A nanobody against a bacterial STAS domain protein

The starting design is a nanobody that sits against its target mainly through its CDR2 loop. The target is a putative NTP-binding protein from Gammaproteobacteria that contains a STAS domain.

Target sequence: MSGLNIIDKGAGHYLVEGDLTFATIDKQTVKSLSFLTAYKEITLDLGQVRNTDSAGLALMIEWIKYCRAKRTLLRFSNVPKQLLSMARLSGFDQDAHFAVHLG

Starting nanobody: QVQLQESGGGLVQAGGSLRLSCAASGSTSNIAVMGWYRQAPGKQRELVAHSIPPSINIYADSVKGRFTISRDNAKNTVYLQMNSLKPEDTAVYYCNAIRLGRGGYEYDYWGQGTQVTVSS

Modelled complex:
């Protein structure tokens, strides 16, 4: 049961819980993005993410790319400090998805 | 094509448990997502849970903590363990699988549905 749970709170709001890491993310994960088309506007709340690493940042970037292609408005909220720090070091801290809704 | 065979539905008293199973057959390579939706009379079909390998699960808020999705990739089978059942869980439960095709096309497949009835 360890892993990552995503809770559909309704109205485009999802709560992300657990580990957003290499342990929960692989190549198949980055291809399984259709849940991001259930609503025209989506907020992914990362406030319950316990652990994260560079795979977590990579998945968030893939989520952004997918939503852009599908014309879904995507926002992140409560981004963990580890992810924010990695985004800054990688030059993504000024991206609108990170800068506007990083809280 | 993909065929989905559901089993495990039935009548159960509130507080009880059921385990649903869904086996996929046919062209099962590239099934990325397997999971469950439900539809109560007069309501829209709603997501219950999706399993995304290796370890990501999506749940409706209404079933969080009570329902657990699991997947046996060797058997192309997804399970839904439903604990602490409530009358509002009464619905037809549909197995769903999403297969990825070339060019990123997604093909949805659906089972026939299995009735779950929770009596008070």

Every structure here is computed, and every effect on binding comes from a model's judgement of the predicted interface, with nothing measured. Residues are numbered sequentially along each chain, without an antibody numbering scheme.

The binder's stretch from Ser55 to Asp61 runs alongside a strand of the target, making backbone hydrogen bonds to its Leu4, Ile6 and Asp8, much as neighbouring strands do in a sheet. The binder's Pro54 rests on the target loop from Thr24 to Asp26, while its Ile56 and Ile58 meet a largely nonpolar patch formed by the target's Leu4, Ile6, Thr29 and Phe35. In the framework, Asp61 and Lys64 form salt bridges with the target's Lys9 and Glu17. From CDR3, Leu100 and Glu106 reach the target's Lys31 and Ser34.

Each step mutates the binder and compares the result with the parent sequence, meaning the best design up to that point.

1. Is Pro54Ile predicted to be a favourable change for binding the target? No, it is highly unfavourable. The binder's Pro54 lies against the target's Thr24, Ile25 and Asp26, but with isoleucine there the model cannot place the nanobody reliably. Both residues are nonpolar, yet only proline ties its side chain back into the backbone. That compact, rigid ring may be what shapes CDR2 to fit the target loop.

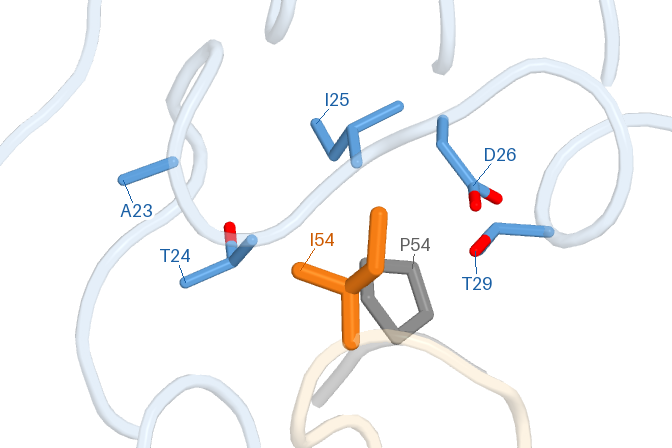
Pro54Ile beside the target's Thr24, Ile25 and Asp26, with the old side chain in gray, the new one in orange and target residues in blue. Dashes in these pictures mark polar contacts in a single prediction; the text goes by what most predictions agree on, which may be fewer bonds.

2. Is predicted binding diminished in the variant with Ser55Gly and Tyr59Thr? Yes, it is diminished. Both positions keep their backbone hydrogen bonds, but Gly55 gives up the serine's contact with the target's Thr24, and Thr59 lacks the tyrosine's contacts with the target's Asn5 and Ile7. The binder's Ile52 gains a contact with the target's Thr29. A short threonine plausibly covers the strand less well than an aromatic ring, although this step cannot separate the two mutations.

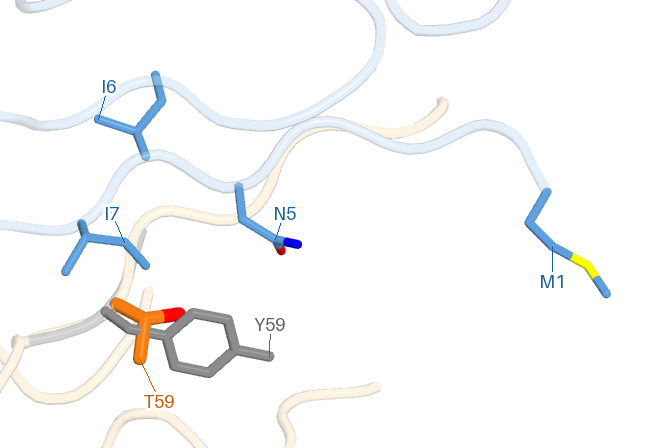
Tyr59Thr with the target's Asn5, Ile6 and Ile7.

3. Does Ile31Ser confer improved recognition of the target in the model? No, recognition worsens. The binder's Ile31, in CDR1, has no consistent contact with the target, whereas the small, polar serine meets the target's Gln28. Meanwhile the binder's Ile52 loses touch with the target's Ser32. The exchange suggests a shift in how the loops sit, but it does not clearly explain the decline.

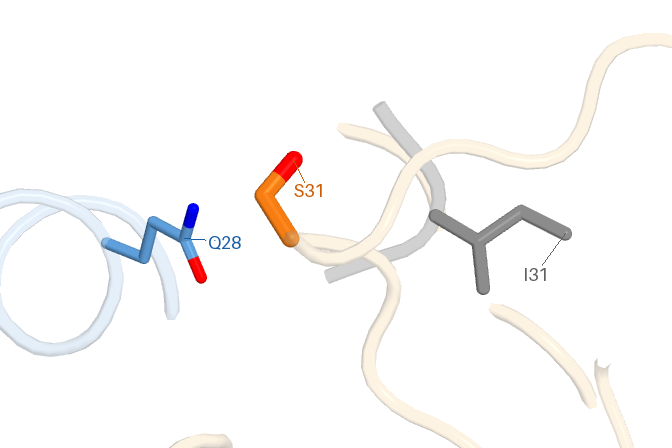
Ile31Ser near the target's Gln28, with the old binder laid onto the new pose.

4. Can we expect Ile31Arg together with Tyr59Glu to favour binding? No, the pair is predicted to be very unfavourable, and no dependable arrangement of the complex emerges. Arginine brings a long, charged side chain to a position that had no steady contact, while glutamate replaces the ring that covered the target's Asn5 and Ile7. A charge is probably a poor partner for that isoleucine, though either mutation could be responsible here.

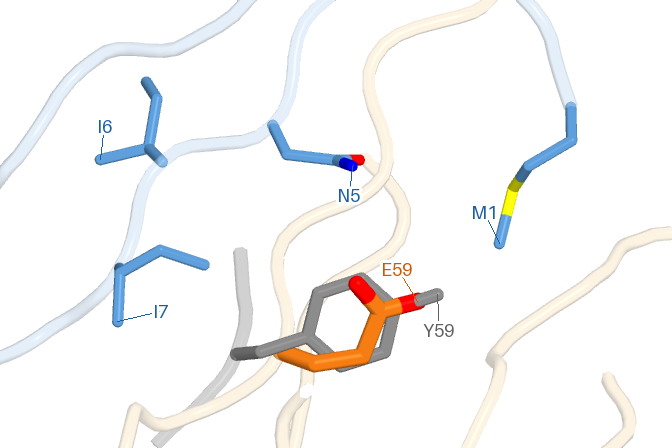
Tyr59Glu near the target's Asn5, Ile6 and Ile7, with the variant laid onto the earlier design's pose.

5. Do Asn57Leu and Arg102Asp diminish the modelled binding? Yes, they do. Leu57 keeps the asparagine's backbone hydrogen bonds to the target's Leu4 and Ile6, and position 102 in CDR3 has no lasting contact with either charge. The one visible loss is between the binder's Tyr59 and the target's Asn5. Leucine adds no contact of its own, but the contacts do not show which mutation does the harm.

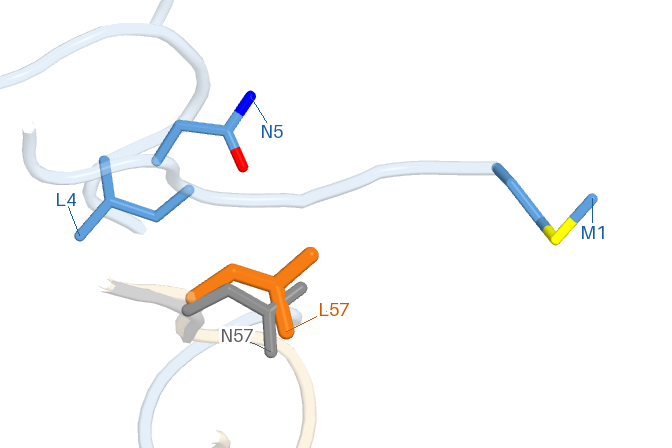
Asn57Leu with the target's Met1, Leu4 and Asn5.

6. Is recognition predicted to improve with Pro53Phe and Asn57Leu? No, it worsens sharply. In the parent sequence, the backbone of Pro53 hydrogen-bonds to the target's Thr29, and that of Asn57 pairs with the target strand. The variant's position on the target is too uncertain to read. Since the complex held together with Leu57 in step 5, suspicion falls on the bulky phenylalanine, although it is not tested alone.

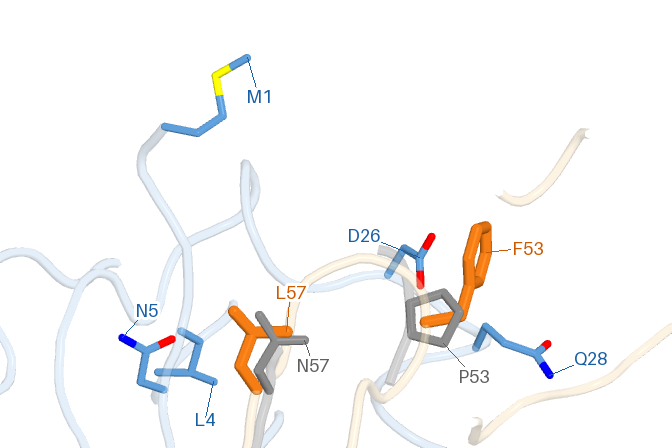
Asn57Leu and Pro53Phe with the target's Leu4, Asn5, Asp26 and Gln28.

7. Would you call Val33Tyr with Ile56Trp a favourable change? The prediction is strongly unfavourable. The binder's Val33 only grazes the target's Ser32, whereas Tyr33 leans on it and hydrogen-bonds to the target backbone from Ser32 to Ser34. Trp56 keeps the isoleucine's contacts with the target's Leu4, Ile6 and Thr29, extends to its Thr24, Leu59 and Trp63, and bonds to the Thr24 backbone. However, the binder's Pro54 and Ser55 both lose their side-by-side fit with Thr24. One or both large rings may be displacing the tip of CDR2, so a longer list of contacts need not mean a better interface.

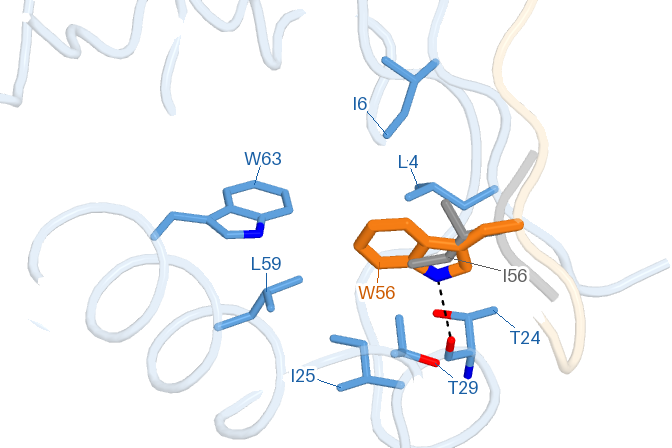
Ile56Trp among the target's Leu4, Ile6, Thr24, Thr29, Leu59 and Trp63.

8. Is binding expected to be diminished by Ile52Thr and Tyr59Lys? Yes, severely, and the model settles on no trustworthy complex. The binder's Ile52 had rested against the target's Ser32, and its Tyr59 against the target's Asn5 and Ile7. Both now become more polar. Position 59 has carried each sign of charge in a poor variant, which hints that it prefers an uncharged ring, but a second mutation was present each time.

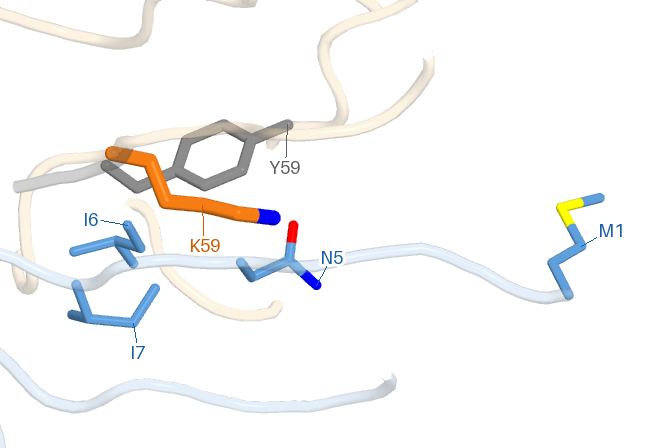
Tyr59Lys with the target's Asn5, Ile6 and Ile7.

9. Does Pro54Leu give better predicted recognition? No, recognition is far worse. The proline's fit against the target's Thr24, Ile25 and Asp26 gives way to an uncertain placement of the whole binder. Leucine branches farther from the backbone than isoleucine does, yet it fares as in step 1. We can infer that nonpolar character is not enough here, and that proline's size or rigidity matters.

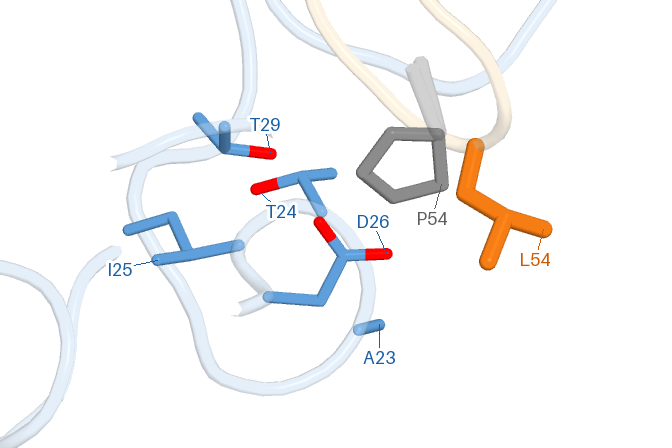
Pro54Leu beside the target's Thr24, Ile25 and Asp26.

10. What about Pro53Gly: is it favourable for modelled binding? No, it is unfavourable. The proline's backbone hydrogen bond to the target's Thr29 disappears, and glycine merely brushes the target's Gln28. The binder's Pro54 loses the target's Thr24, while its Ile56 moves from the target's Ile6 towards Thr24. Glycine has the same backbone carbonyl to offer, so the likelier problem is that its flexibility lets the loop slip.

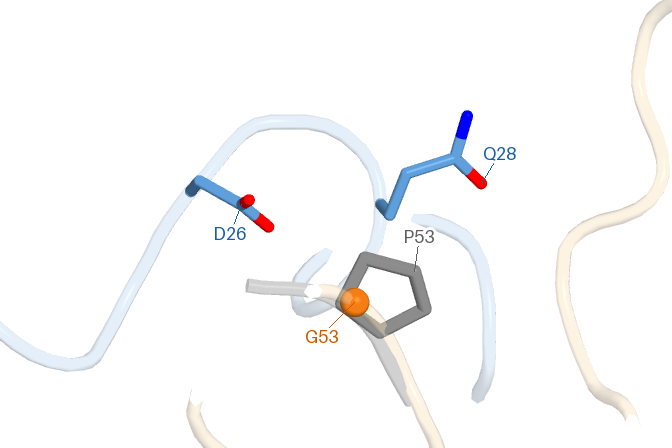
Pro53Gly near the target's Asp26 and Gln28.

11. Is predicted binding diminished by Tyr59Glu alone? Yes, greatly. Tyrosine pairs with the backbone of the target's Ile6 and Asp8 and covers its Asn5 and Ile7, whereas the glutamate variant cannot be positioned with any assurance. This mutation is therefore enough to account for step 4. Threonine preserved the strand pairing in step 2, so the charge probably costs something beyond the loss of the ring.

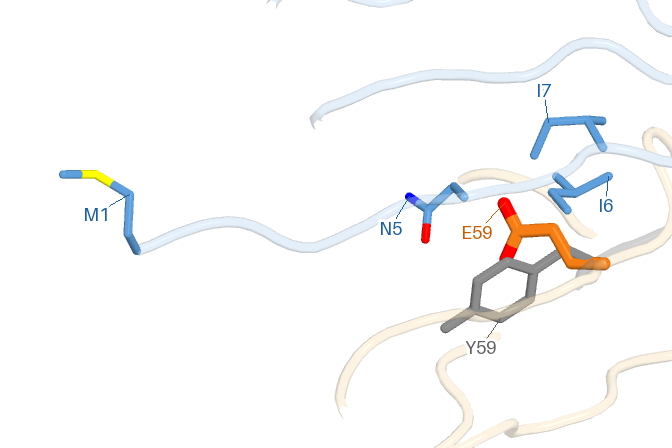
Tyr59Glu with the target's Asn5, Ile6 and Ile7.

12. Do Pro53Phe and Ile56Leu confer improved recognition in the prediction? No, it deteriorates badly. The mutations alter the residue that bonds to the target's Thr29 and the one nestled among its Leu4, Ile6 and Thr29, and no reliable complex remains. Phe53, shared with step 6, is the natural suspect. The milder exchange of isoleucine for leucine cannot be judged separately.

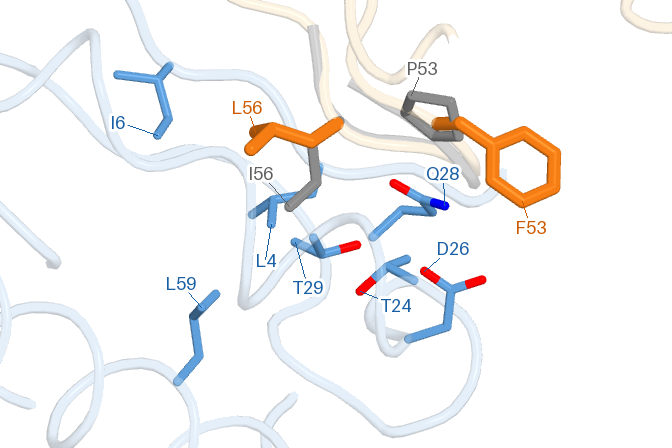
Ile56Leu and Pro53Phe with the target's Leu4, Ile6, Thr24, Gln28 and Thr29.

13. Is Asn57Arg with Ile98Asn predicted to be favourable for binding? Yes, it is favourable, and both mutations enter the parent sequence. Arg57 keeps the backbone bonds to the target's Leu4 and Ile6 and adds a hydrogen bond to its Asn5, which suits a long hydrogen-bond donor. In CDR3, Ile98 had only skimmed the target's Ser34, and Asn98 has no regular partner. The binder's Val33 and Ile52 settle against the target's Ser32 and Thr29, respectively. Tyr59 loses the target's Asn5, as in step 5, so that contact seems dispensable. The arginine's new bond is an appealing explanation, but the gain belongs to the pair.

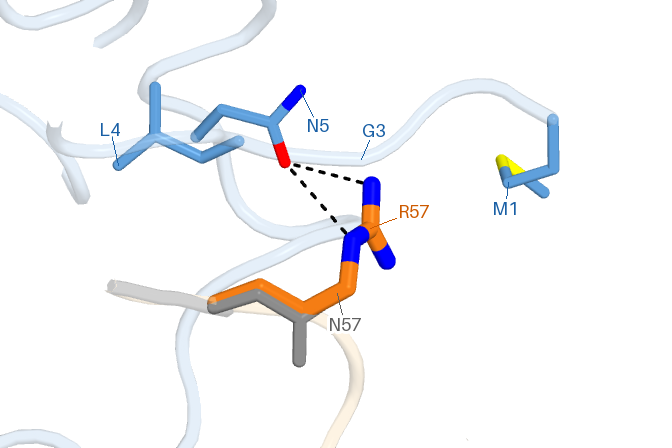
Asn57Arg with the target's Gly3, Leu4 and Asn5.

14. Is computed binding diminished when Ser55Gly and Asp108Pro are added? No, it is enhanced, and both are carried forward. Gly55 keeps the serine's backbone bond to the target's Leu4 and adds one to its Thr24, perhaps because glycine can turn more freely. Position 108 stays clear of the target, but nearby the binder's Asn98 now hydrogen-bonds to the target's Ser34, and its Glu106 reaches the target's Ser32 and the Leu33 backbone. Proline may be steadying CDR3. Gly55 also appeared in the poorer variant of step 2, so either Tyr59Thr caused that decline or glycine's effect depends on its surroundings.

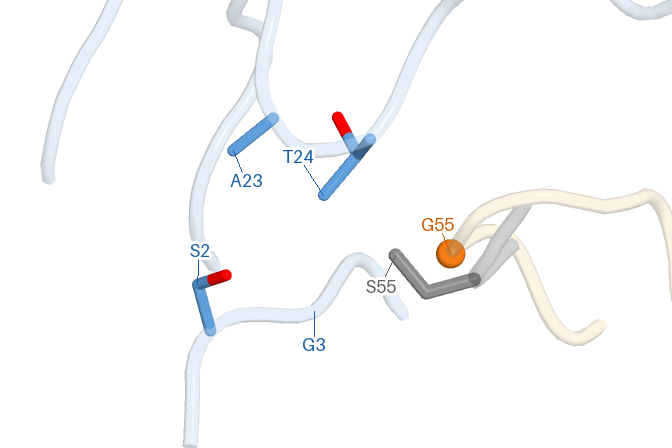
Ser55Gly with the target's Gly3, Ala23 and Thr24.

15. Does Tyr105Gly confer improved recognition in the model? Yes, recognition improves, and the mutation joins the parent sequence. Neither tyrosine nor glycine at this CDR3 position makes a steady contact with the target, so the contacts do not explain the gain. Glycine might let the loop present the neighbouring Glu106 more easily, but that is conjecture.

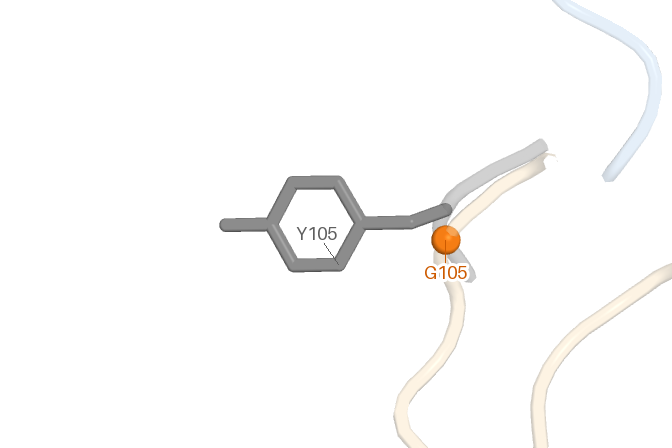
Tyr105Gly, with no target residue close enough to be drawn.

16. Should we expect Ala32Thr and Ile52Gln to be favourable for binding? No, the prediction is much worse. The binder's Ala32 sits against the target's Gln28, and its Ile52 against the target's Thr29. Thr32 has only glancing contact with the target's Gln28 and Ser32, and Gln52 with its Ser32 and Phe35. CDR3 suffers too, as Asn98, Leu100 and Glu106 lose their hold on the target's Ser34, Gln28 and Ser32, respectively. The more polar replacements seem to fit this helical face poorly, though their separate effects are unknown.

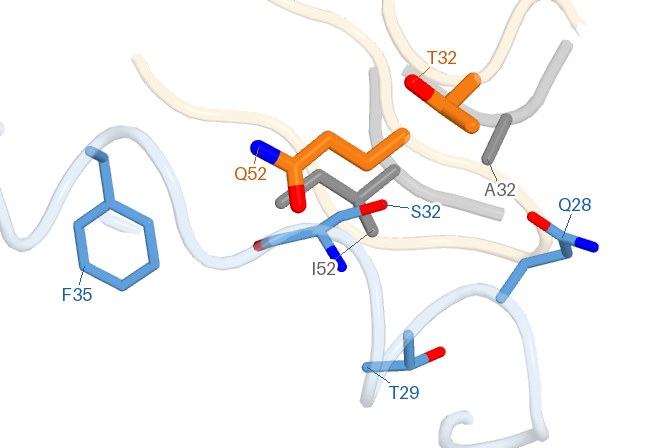
Ile52Gln and Ala32Thr with the target's Gln28, Thr29, Ser32 and Phe35.

The best design overall is the parent sequence left by step 15, carrying Ser55Gly, Asn57Arg, Ile98Asn, Tyr105Gly and Asp108Pro. Its predicted binding is far better than that of the starting design, and the model is confident of its interface.

Final nanobody: QVQLQESGGGLVQAGGSLRLSCAASGSTSNIAVMGWYRQAPGKQRELVAHSIPPGIRIYADSVKGRFTISRDNAKNTVYLQMNSLKPEDTAVYYCNANRLGRGGGEYPYWGQGTQVTVSS

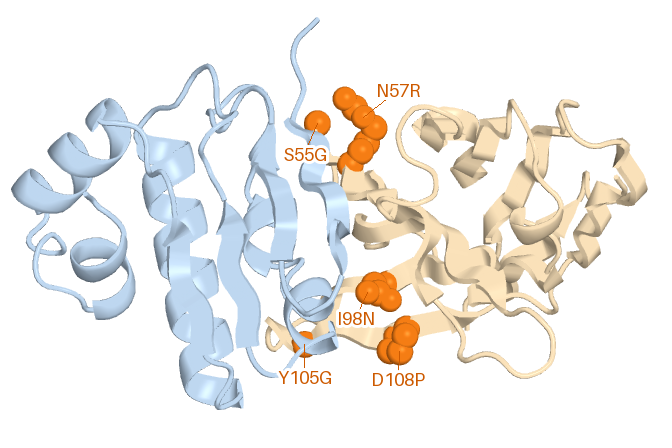
The whole final complex, with the target in pale blue, the binder in pale orange and the side chains that differ from the start as orange spheres.

What, then, does this target want from a binder? The predictions favour a CDR2 whose backbone pairs with the target's Leu4, Ile6 and Asp8. On the binder, they favour rigid prolines at 53 and 54, isoleucines at 56 and 58 for the nonpolar patch, and an uncharged aromatic ring at 59 over the target's Ile7. Asp61 and Lys64 supply complementary charges throughout, though neither is varied.

The best design also has glycine at 55 and a long hydrogen-bond donor at 57. It meets the target's Gln28 and Thr29 with the nonpolar Ala32, Ile52 and Leu100, and the region around the target's Ser34 with the polar Asn98 and Glu106. Its Gly105 and Pro108 act indirectly if at all, and Gly105 is the only retained mutation shown to help by itself.

The predictions argue most directly against isoleucine or leucine at the binder's position 54, glycine at 53, glutamate at 59 and serine at 31. With less certainty, because the mutations come in pairs, they also discourage bulky rings at 33, 53 and 56, polar side chains at 32 and 52, and lysine or threonine at 59.